# Tuning a minibinder against a PTS EIIA domain

The surface this binder covers is a patchwork of helices, strands and loops, where leucines and isoleucines lie among positively charged arginines and lysines. It belongs to the target, a PTS EIIA type-2 domain-containing protein from Nitrospirota.

Target sequence: MTTIRDLLQDELVIENITANDKMGVLREFAGLLAETGRVRDREELIRVLLERESLGSTGIGDGIAIPHGKLRPLSEMIVAFGRSRDGVDFQSIDHKPAYLFFLILTPVDKPGDHLKTLARVSRILKNPALRNDLRHAADRKELQRLICEEDGKYPQR

The starting design is a helical minibinder of 63 residues: MTPEEREERRDALAAQGLIPYVKKIKDGEMTFEEAAAEGRKINPEMTEEEHIDLFKELLEELQ

Here is the predicted structure of the unmutated complex.
């Protein structure tokens, strides 16, 4: 199984999300993935993410959101991260703003990898010291370093 | 199931926003079958039985 460290490349980290609502956050991620060549059809990506959100918010509380979806043209999983310094009304289940965002896109034929990656991201973000450090990190490199170091503390598969 | 595997399943449900369904089951507001039907909308590749097993495990942990 591929680790968060292997998947989360520097160019897939947004240092500061400027959007102030759910749609805006999803558009910022879709734009990033289109600009970096990870996703060809930006509008399809947005549709897939919105369909998933319609089943229940991926803003899971404690300042965390994990927007995710399964996308047919993908051959490999995509993990992206973004931090909002100001917070976003993401309609989270605890009714508080979200500040830390992991986007997870999975090929439709790898459902086991999807669940394992979601679990891994959730586990990493349960650490309140990490959440605090991510919210105060200076730049993209620090964000990536903090995530990858925390990921490295857990047993592999 | 190992304790690590159980924690992983809990973390996956949390990441998908499904923990509130466990609380609804505990409170009698939702049956296991109803929660599994909602979970299958999100994870259609998992069976009803697989969803019910996960919800039962999580409910056991809350007690």
């Amino acid at each position: 199984m591929t680790t968060i460290r292997d998947l989360l490349q520097d160019e897939l980290v947004i240092e500061n999300i400027t959007a102030n609502d759910k749609m805006g956050v999803l558009r910022e991620f879709a734009g990033l993935l289109a600009e970096t060549g990870r996703v060809r059809d930006r509008e399809e990506l947005i549709r897939v993410l919105l369909e998933r959100e319609s089943l229940g918010s991926t803003g899971i509380g404690d300042g965390i959101a994990i927007p995710h979806g399964k996308l047919r043209p993908l051959s490999e999983m995509i993990v992206a991260f973004g931090r909002s310094r100001d917070g976003v009304d993401f309609q989270s289940i605890d009714h508080k703003p979200a500040y830390l965002f992991f986007l997870i896109l999975t090929p439709v034929d790898k459902p086991g990898d999807h669940l394992k990656t979601l679990a891994r991201v959730s586990r990493i973000l349960k650490n309140p010291a990490l959440r605090n450090d991510l919210r105060h990190a200076a730049d993209r490199k620090e964000l990536q370093r903090l995530i990858c170091e925390e990921d490295g503390k857990y047993p592999q598969r | 199931m190992t304790p690590e595997e159980r924690e992983e399943r809990r973390d996956a449900l949390a990441a998908q926003g499904l923990i509130p369904y466990v609380k609804k089951i505990k409170d009698g507001e939702m049956t296991f079958e109803e929660a599994a039907a909602e979970g299958r909308k999100i994870n259609p590749e998992m069976t009803e039985e697989e969803h019910i097993d996960l919800f039962k495990e999580l409910l056991e942990e809350l007690q």

Each step mutates the best design so far, called the parent, and is compared with it. All structures and binding changes here are computed, not measured.

## Step 1: G17R+P20I

True or false: G17R+P20I would cost the binder some of its binding. True, and the predicted loss is large.

In the parent, loop residue Gly17 grazes the target's Ser57 and Ile60, while Pro20 in helix 2 rests on the target's Ile93. The variant has no reliable modelled placement. Arginine may be too bulky for a spot that glycine occupies, but this step cannot separate the two mutations.

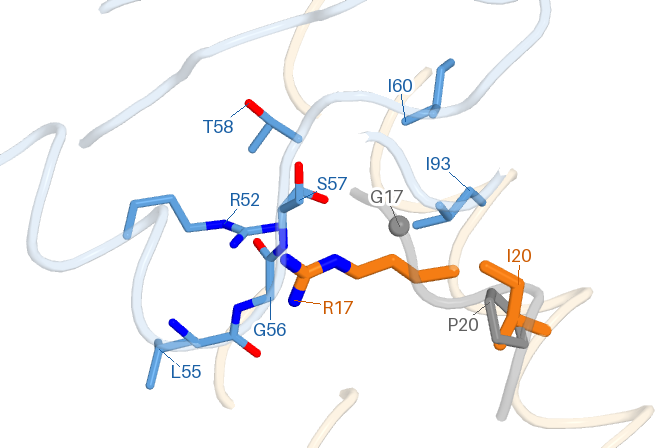
G17R+P20I laid onto the parent's pose near target Ser57, Ile60 and Ile93, with old side chains gray, new ones orange and target residues blue. These views use one predicted model apiece and draw its polar contacts as dashes; the discussion ignores those that don't recur across predictions.

## Step 2: A12R

With A12R, is binding tightened or loosened? Loosened, by the look of the prediction.

Ala12 in binder helix 1 sits against the target's Ala119, and with arginine there, no convincing complex emerges. Two facing alanines let helices approach closely, probably leaving little room for a long, charged side chain.

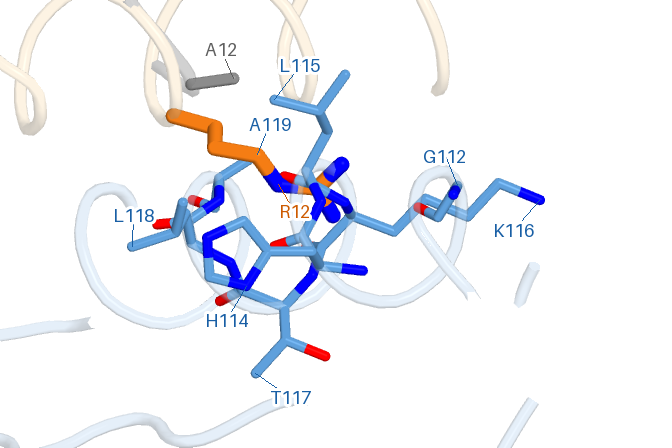
A12R laid onto the parent's pose, beside target Leu115, Lys116 and Ala119.

## Step 3: K41V

Does K41V improve complementarity at the interface? Yes, predicted binding improves.

Lys41 in binder helix 3 leans on the target's Leu55, and valine keeps that contact, although the binder's Ile42 loses touch with target Arg52. A compact hydrophobic side chain plausibly suits leucine better, and it removes a positive charge near a positive surface. K41V is carried forward.

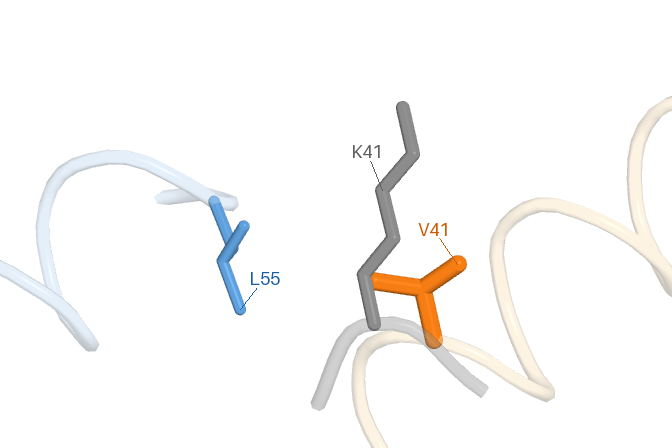
K41V beside the target's Leu55.

## Step 4: D11E+Q16F

True or false: D11E+Q16F would weaken binding. True, modelled binding falls sharply.

Both positions are in binder helix 1. Asp11 touches the target's Ala119, makes a backbone hydrogen bond with Ser122 and forms a salt bridge with Lys126. Gln16 lies against the target's Leu118, with a hydrogen bond to His68 and a backbone one to Arg52. The variant cannot be placed with confidence. Phenylalanine lacks glutamine's polar amide and glutamate pushes the charge farther out, so either could be responsible.

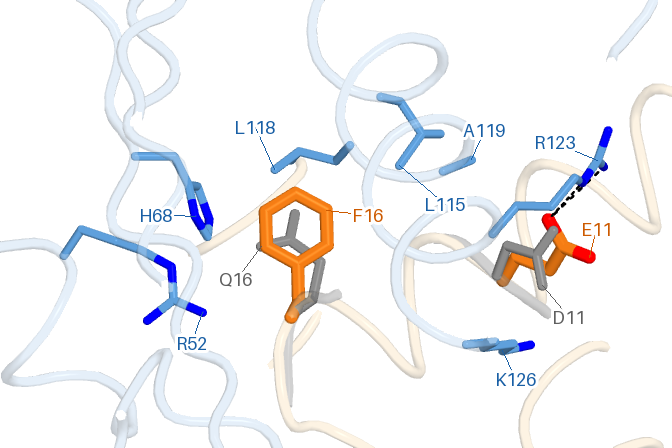
D11E+Q16F with target Arg52, His68, Leu118, Ala119 and Lys126.

## Step 5: E7R

Does E7R tighten or loosen the binder's hold? It loosens it greatly, according to the prediction.

Glu7 in helix 1 forms salt bridges with the target's Arg123 and Lys126. With arginine, the binder finds no dependable position. The likely cause is that reversing the charge turns attraction into repulsion.

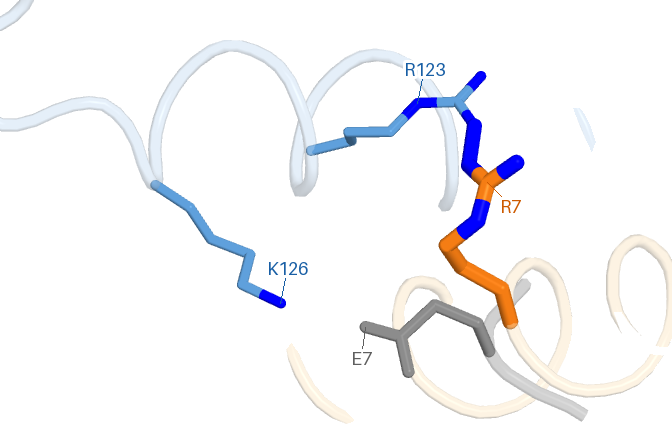
E7R with the target's Arg123 and Lys126.

## Step 6: N43Y

Does N43Y make the two surfaces a better match? No, computed binding is far worse.

Asn43, in the binder loop after helix 3, only brushes the target's Leu115. Tyrosine offers more surface for packing, yet leaves the bound arrangement uncertain. The ring may not fit, or the loop may depend on asparagine for its shape.

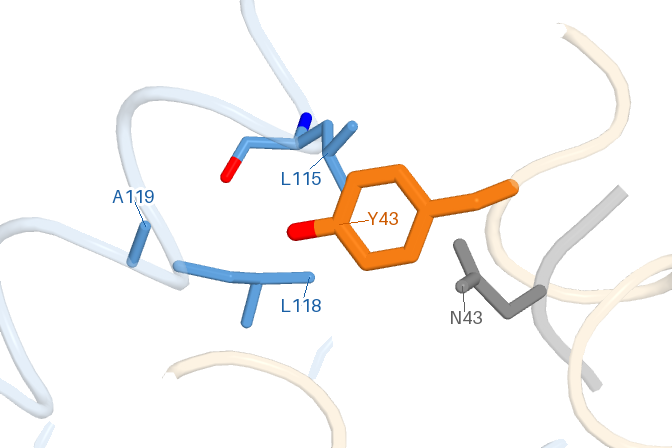
N43Y laid onto the parent's pose near target Leu115, Leu118 and Ala119.

## Step 7: D11E+I42V

True or false: D11E+I42V would give up some binding. True, much of the predicted binding is lost.

The parent's Asp11 pairs with target Lys126, and its Ile42 in helix 3 presses on target Leu55. Lengthening the first and shortening the second yields no trustworthy complex. D11E has now appeared in two losing pairs, which casts suspicion on it without isolating it.

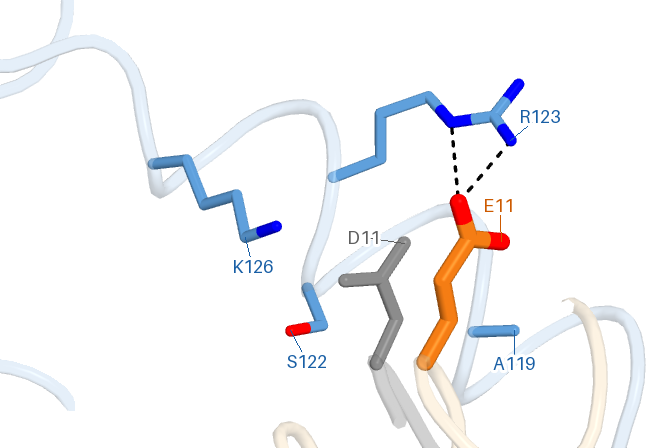
D11E among target Ala119, Ser122, Arg123 and Lys126.

## Step 8: P20I+E57D

With P20I+E57D, is binding tightened or loosened? Tightened, as modelled.

Binder Ile20 only skims the target's Ile93, where proline sits snugly, and position 57 in helix 4 has no lasting target contact before or after. Elsewhere, binder Gln16 gains packing against target His68, binder Tyr21 hydrogen bonds to the backbone of target Leu55, and binder Ile42 regains target Arg52. The binder loses Glu7's salt bridge to Arg123 and Asp11's backbone hydrogen bond to Ser122.

Replacing a rigid proline may let helix 2 settle differently, though neither mutation can take sole credit. Both are carried forward, and G17R becomes the likelier culprit in step 1.

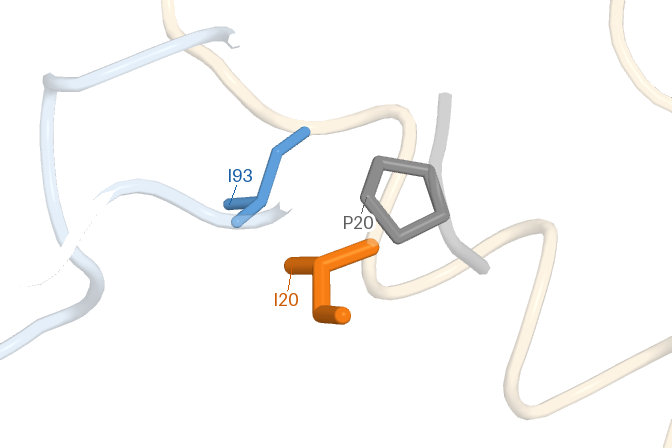
P20I next to the target's Ile93.

## Step 9: E7D+Q16R

Does E7D+Q16R improve the fit to the target? No, predicted binding worsens severely.

In this parent, Glu7 has no persistent target contact, whereas Gln16 engages the target's Arg52, His68 and Leu118. The variant has no clear docking position. Bringing an arginine close to target Arg52 seems the greater liability, but the shorter acid at position 7 may contribute.

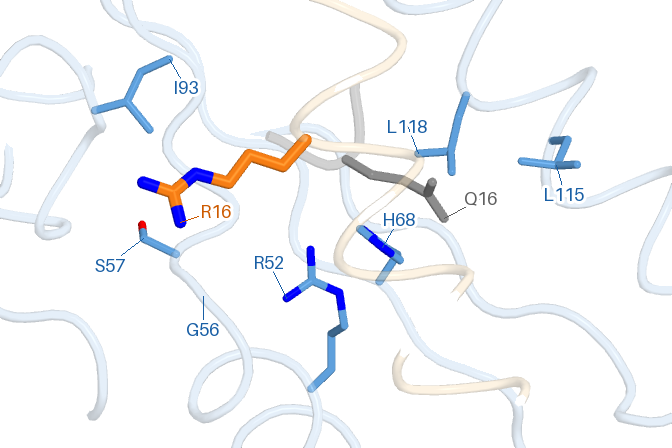
Q16R with target Arg52, His68 and Leu118.

## Step 10: M46E

True or false: M46E would cost the binder some grip. True, and the computed cost is heavy.

Binder loop residue Met46 lies against the target's Leu115. Glutamate puts a charge where that hydrophobic contact forms, which probably explains why no reliable complex is predicted.

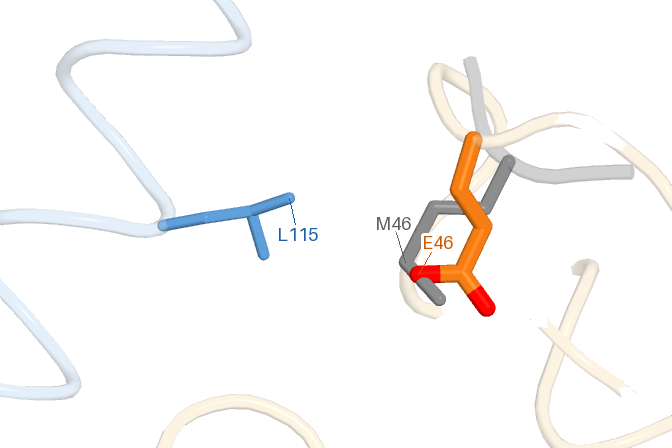
M46E laid onto the parent's pose beside target Leu115.

## Step 11: A14I

Is binding tighter or looser with A14I? Tighter, going by the prediction.

Ala14 in binder helix 1 just reaches the target's Ile60, and isoleucine lightly touches both Ile60 and Ser122. Binder Ile20 now settles against target Ile93, while binder Glu8 loses a salt bridge to target Arg157. With so little direct contact, the benefit may come from a subtle change in how the binder sits. A14I joins the parent.

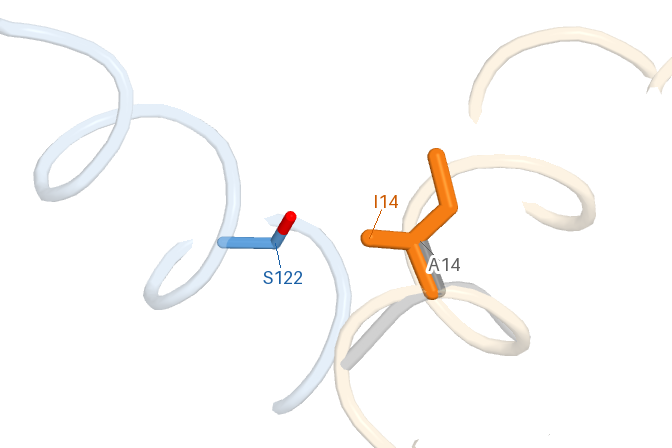
A14I near the target's Ser122.

## Step 12: A15M

Does A15M improve complementarity with the target? No, modelled binding is much worse.

Ala15 in binder helix 1 nestles against the target's Leu118, and methionine leaves the binder without a convincing placement. Both side chains are hydrophobic, so size is the probable problem.

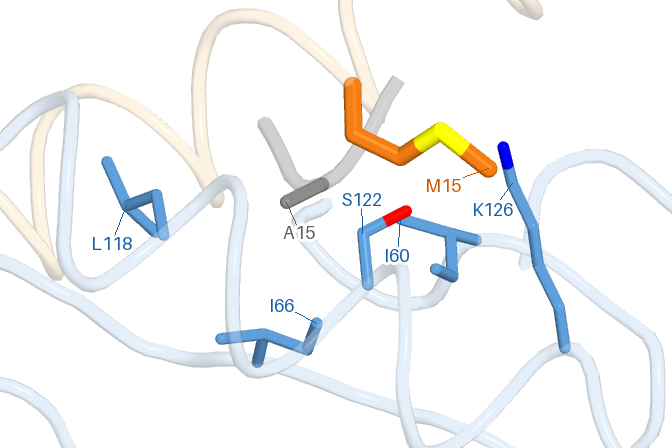
A15M laid onto the parent's pose among target Ile60, Ile66, Leu118 and Ser122.

## Step 13: N43L

True or false: N43L would reduce binding. True, by a wide predicted margin.

Leucine loses asparagine's faint contact with target Leu115, and the interface rearranges. Binder Glu8 takes over from Arg9 against Leu115, and binder Gln16 gains hydrogen bonds to target Arg52 and His68. However, binder Ile20 and Tyr21 lose their holds on target Ile93 and Leu55. Since tyrosine also fares badly here, asparagine may serve mainly to shape the loop.

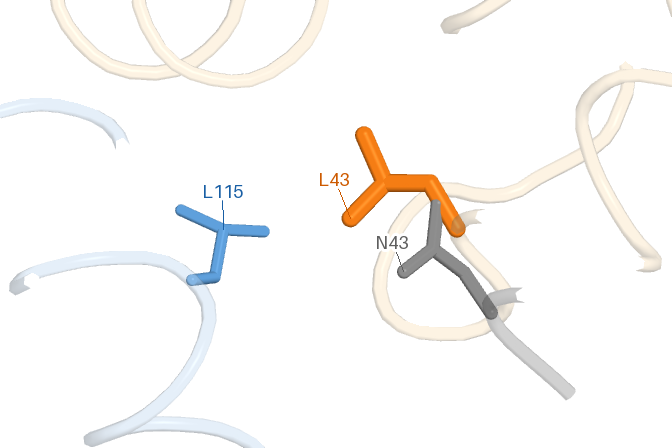
N43L with the target's Leu115.

## Step 14: E4D

With E4D, is binding tightened or loosened? Seemingly neither, as the prediction is about the same.

Either acid at this position, early in binder helix 1, makes only glancing contact with the target's Arg157. Binder Ile20 loses its packing against target Ile93 at no evident cost. The parent keeps Glu4.

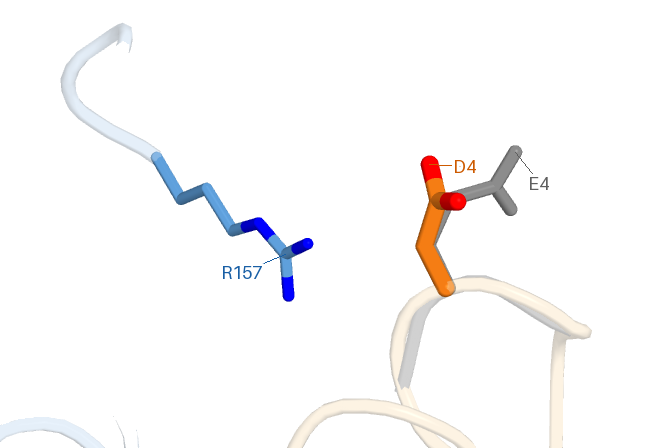
E4D near the target's Arg157.

## Step 15: I42E

Does I42E give a better-matched interface? No, computed binding drops steeply.

Binder Ile42 rests against the target's Arg52 and Leu55. Glutamate still touches Arg52, adding a salt bridge to it and a hydrogen bond to target His68, but gives up Leu55. The new polar contacts apparently cannot repay the lost hydrophobic packing and the cost of stripping water from a charge.

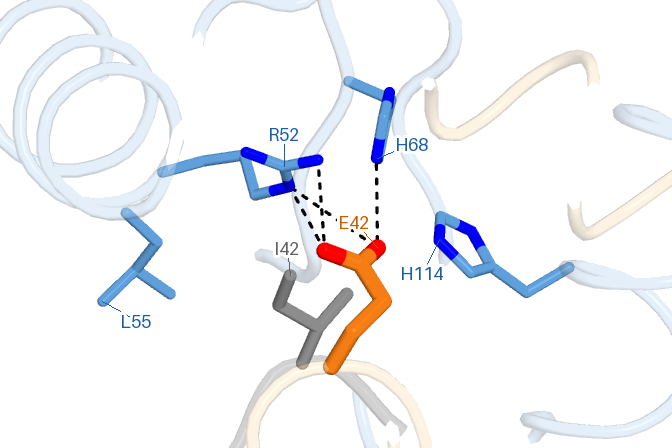
I42E with target Arg52, Leu55 and His68.

## Step 16: D11Y+Q16W

True or false: D11Y+Q16W would sacrifice some binding. True, the expected loss is large.

Tyrosine cannot reproduce binder Asp11's salt bridge with target Lys126, and tryptophan may crowd the space that binder Gln16 fills among target Arg52, His68 and Leu118. No well-defined complex results, and the blame cannot be divided between them.

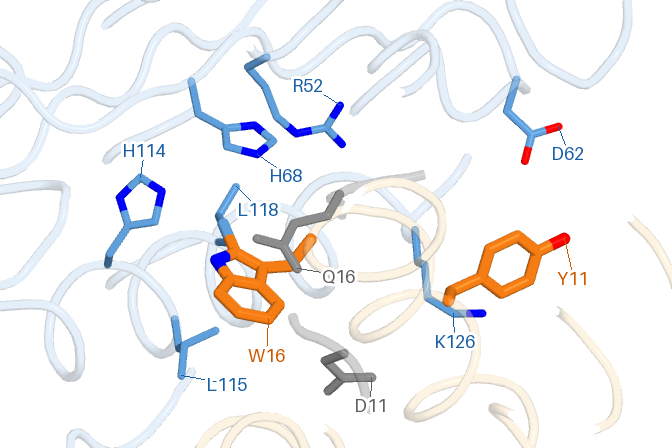
D11Y+Q16W with target Arg52, His68, Leu118 and Lys126.

## What this target wants from a binder

The best design is the one from step 11, carrying A14I+P20I+K41V+E57D, and its predicted binding is far better than that of the starting design.

Final sequence: MTPEEREERRDALIAQGLIIYVKKIKDGEMTFEEAAAEGRVINPEMTEEEHIDLFKDLLEELQ

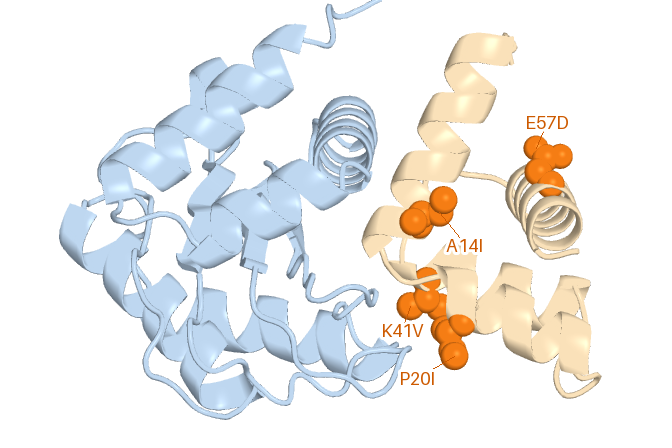
The final complex, with the target pale blue, the binder pale orange and the side chains of A14I+P20I+K41V+E57D as orange spheres.

Along binder helix 1, the predictions favor small side chains at positions 12 and 15, facing the target's Leu115, Ala119 and Leu118, while position 14 has room for isoleucine. They also favor keeping Asp11 opposite target Lys126 and Gln16 beside target Arg52 and His68, although both are only ever changed as part of a pair.

Beyond that helix, they favor hydrophobic contacts: binder Val41 and Ile42 on target Leu55, and binder Met46 on target Leu115. The modelled interface also includes Tyr21's hydrogen bond to the Leu55 backbone, Glu45's salt bridge to target Lys70, and Ile20 on target Ile93, though the benefit of P20I is seen only together with E57D.

The predictions argue against arginine at binder positions 7 and 12, extra bulk at 15, acids at 42 and 46, and large hydrophobic replacements for Asn43. Even on this positively charged surface, they favor keeping a snug hydrophobic contact over trading it for another salt bridge.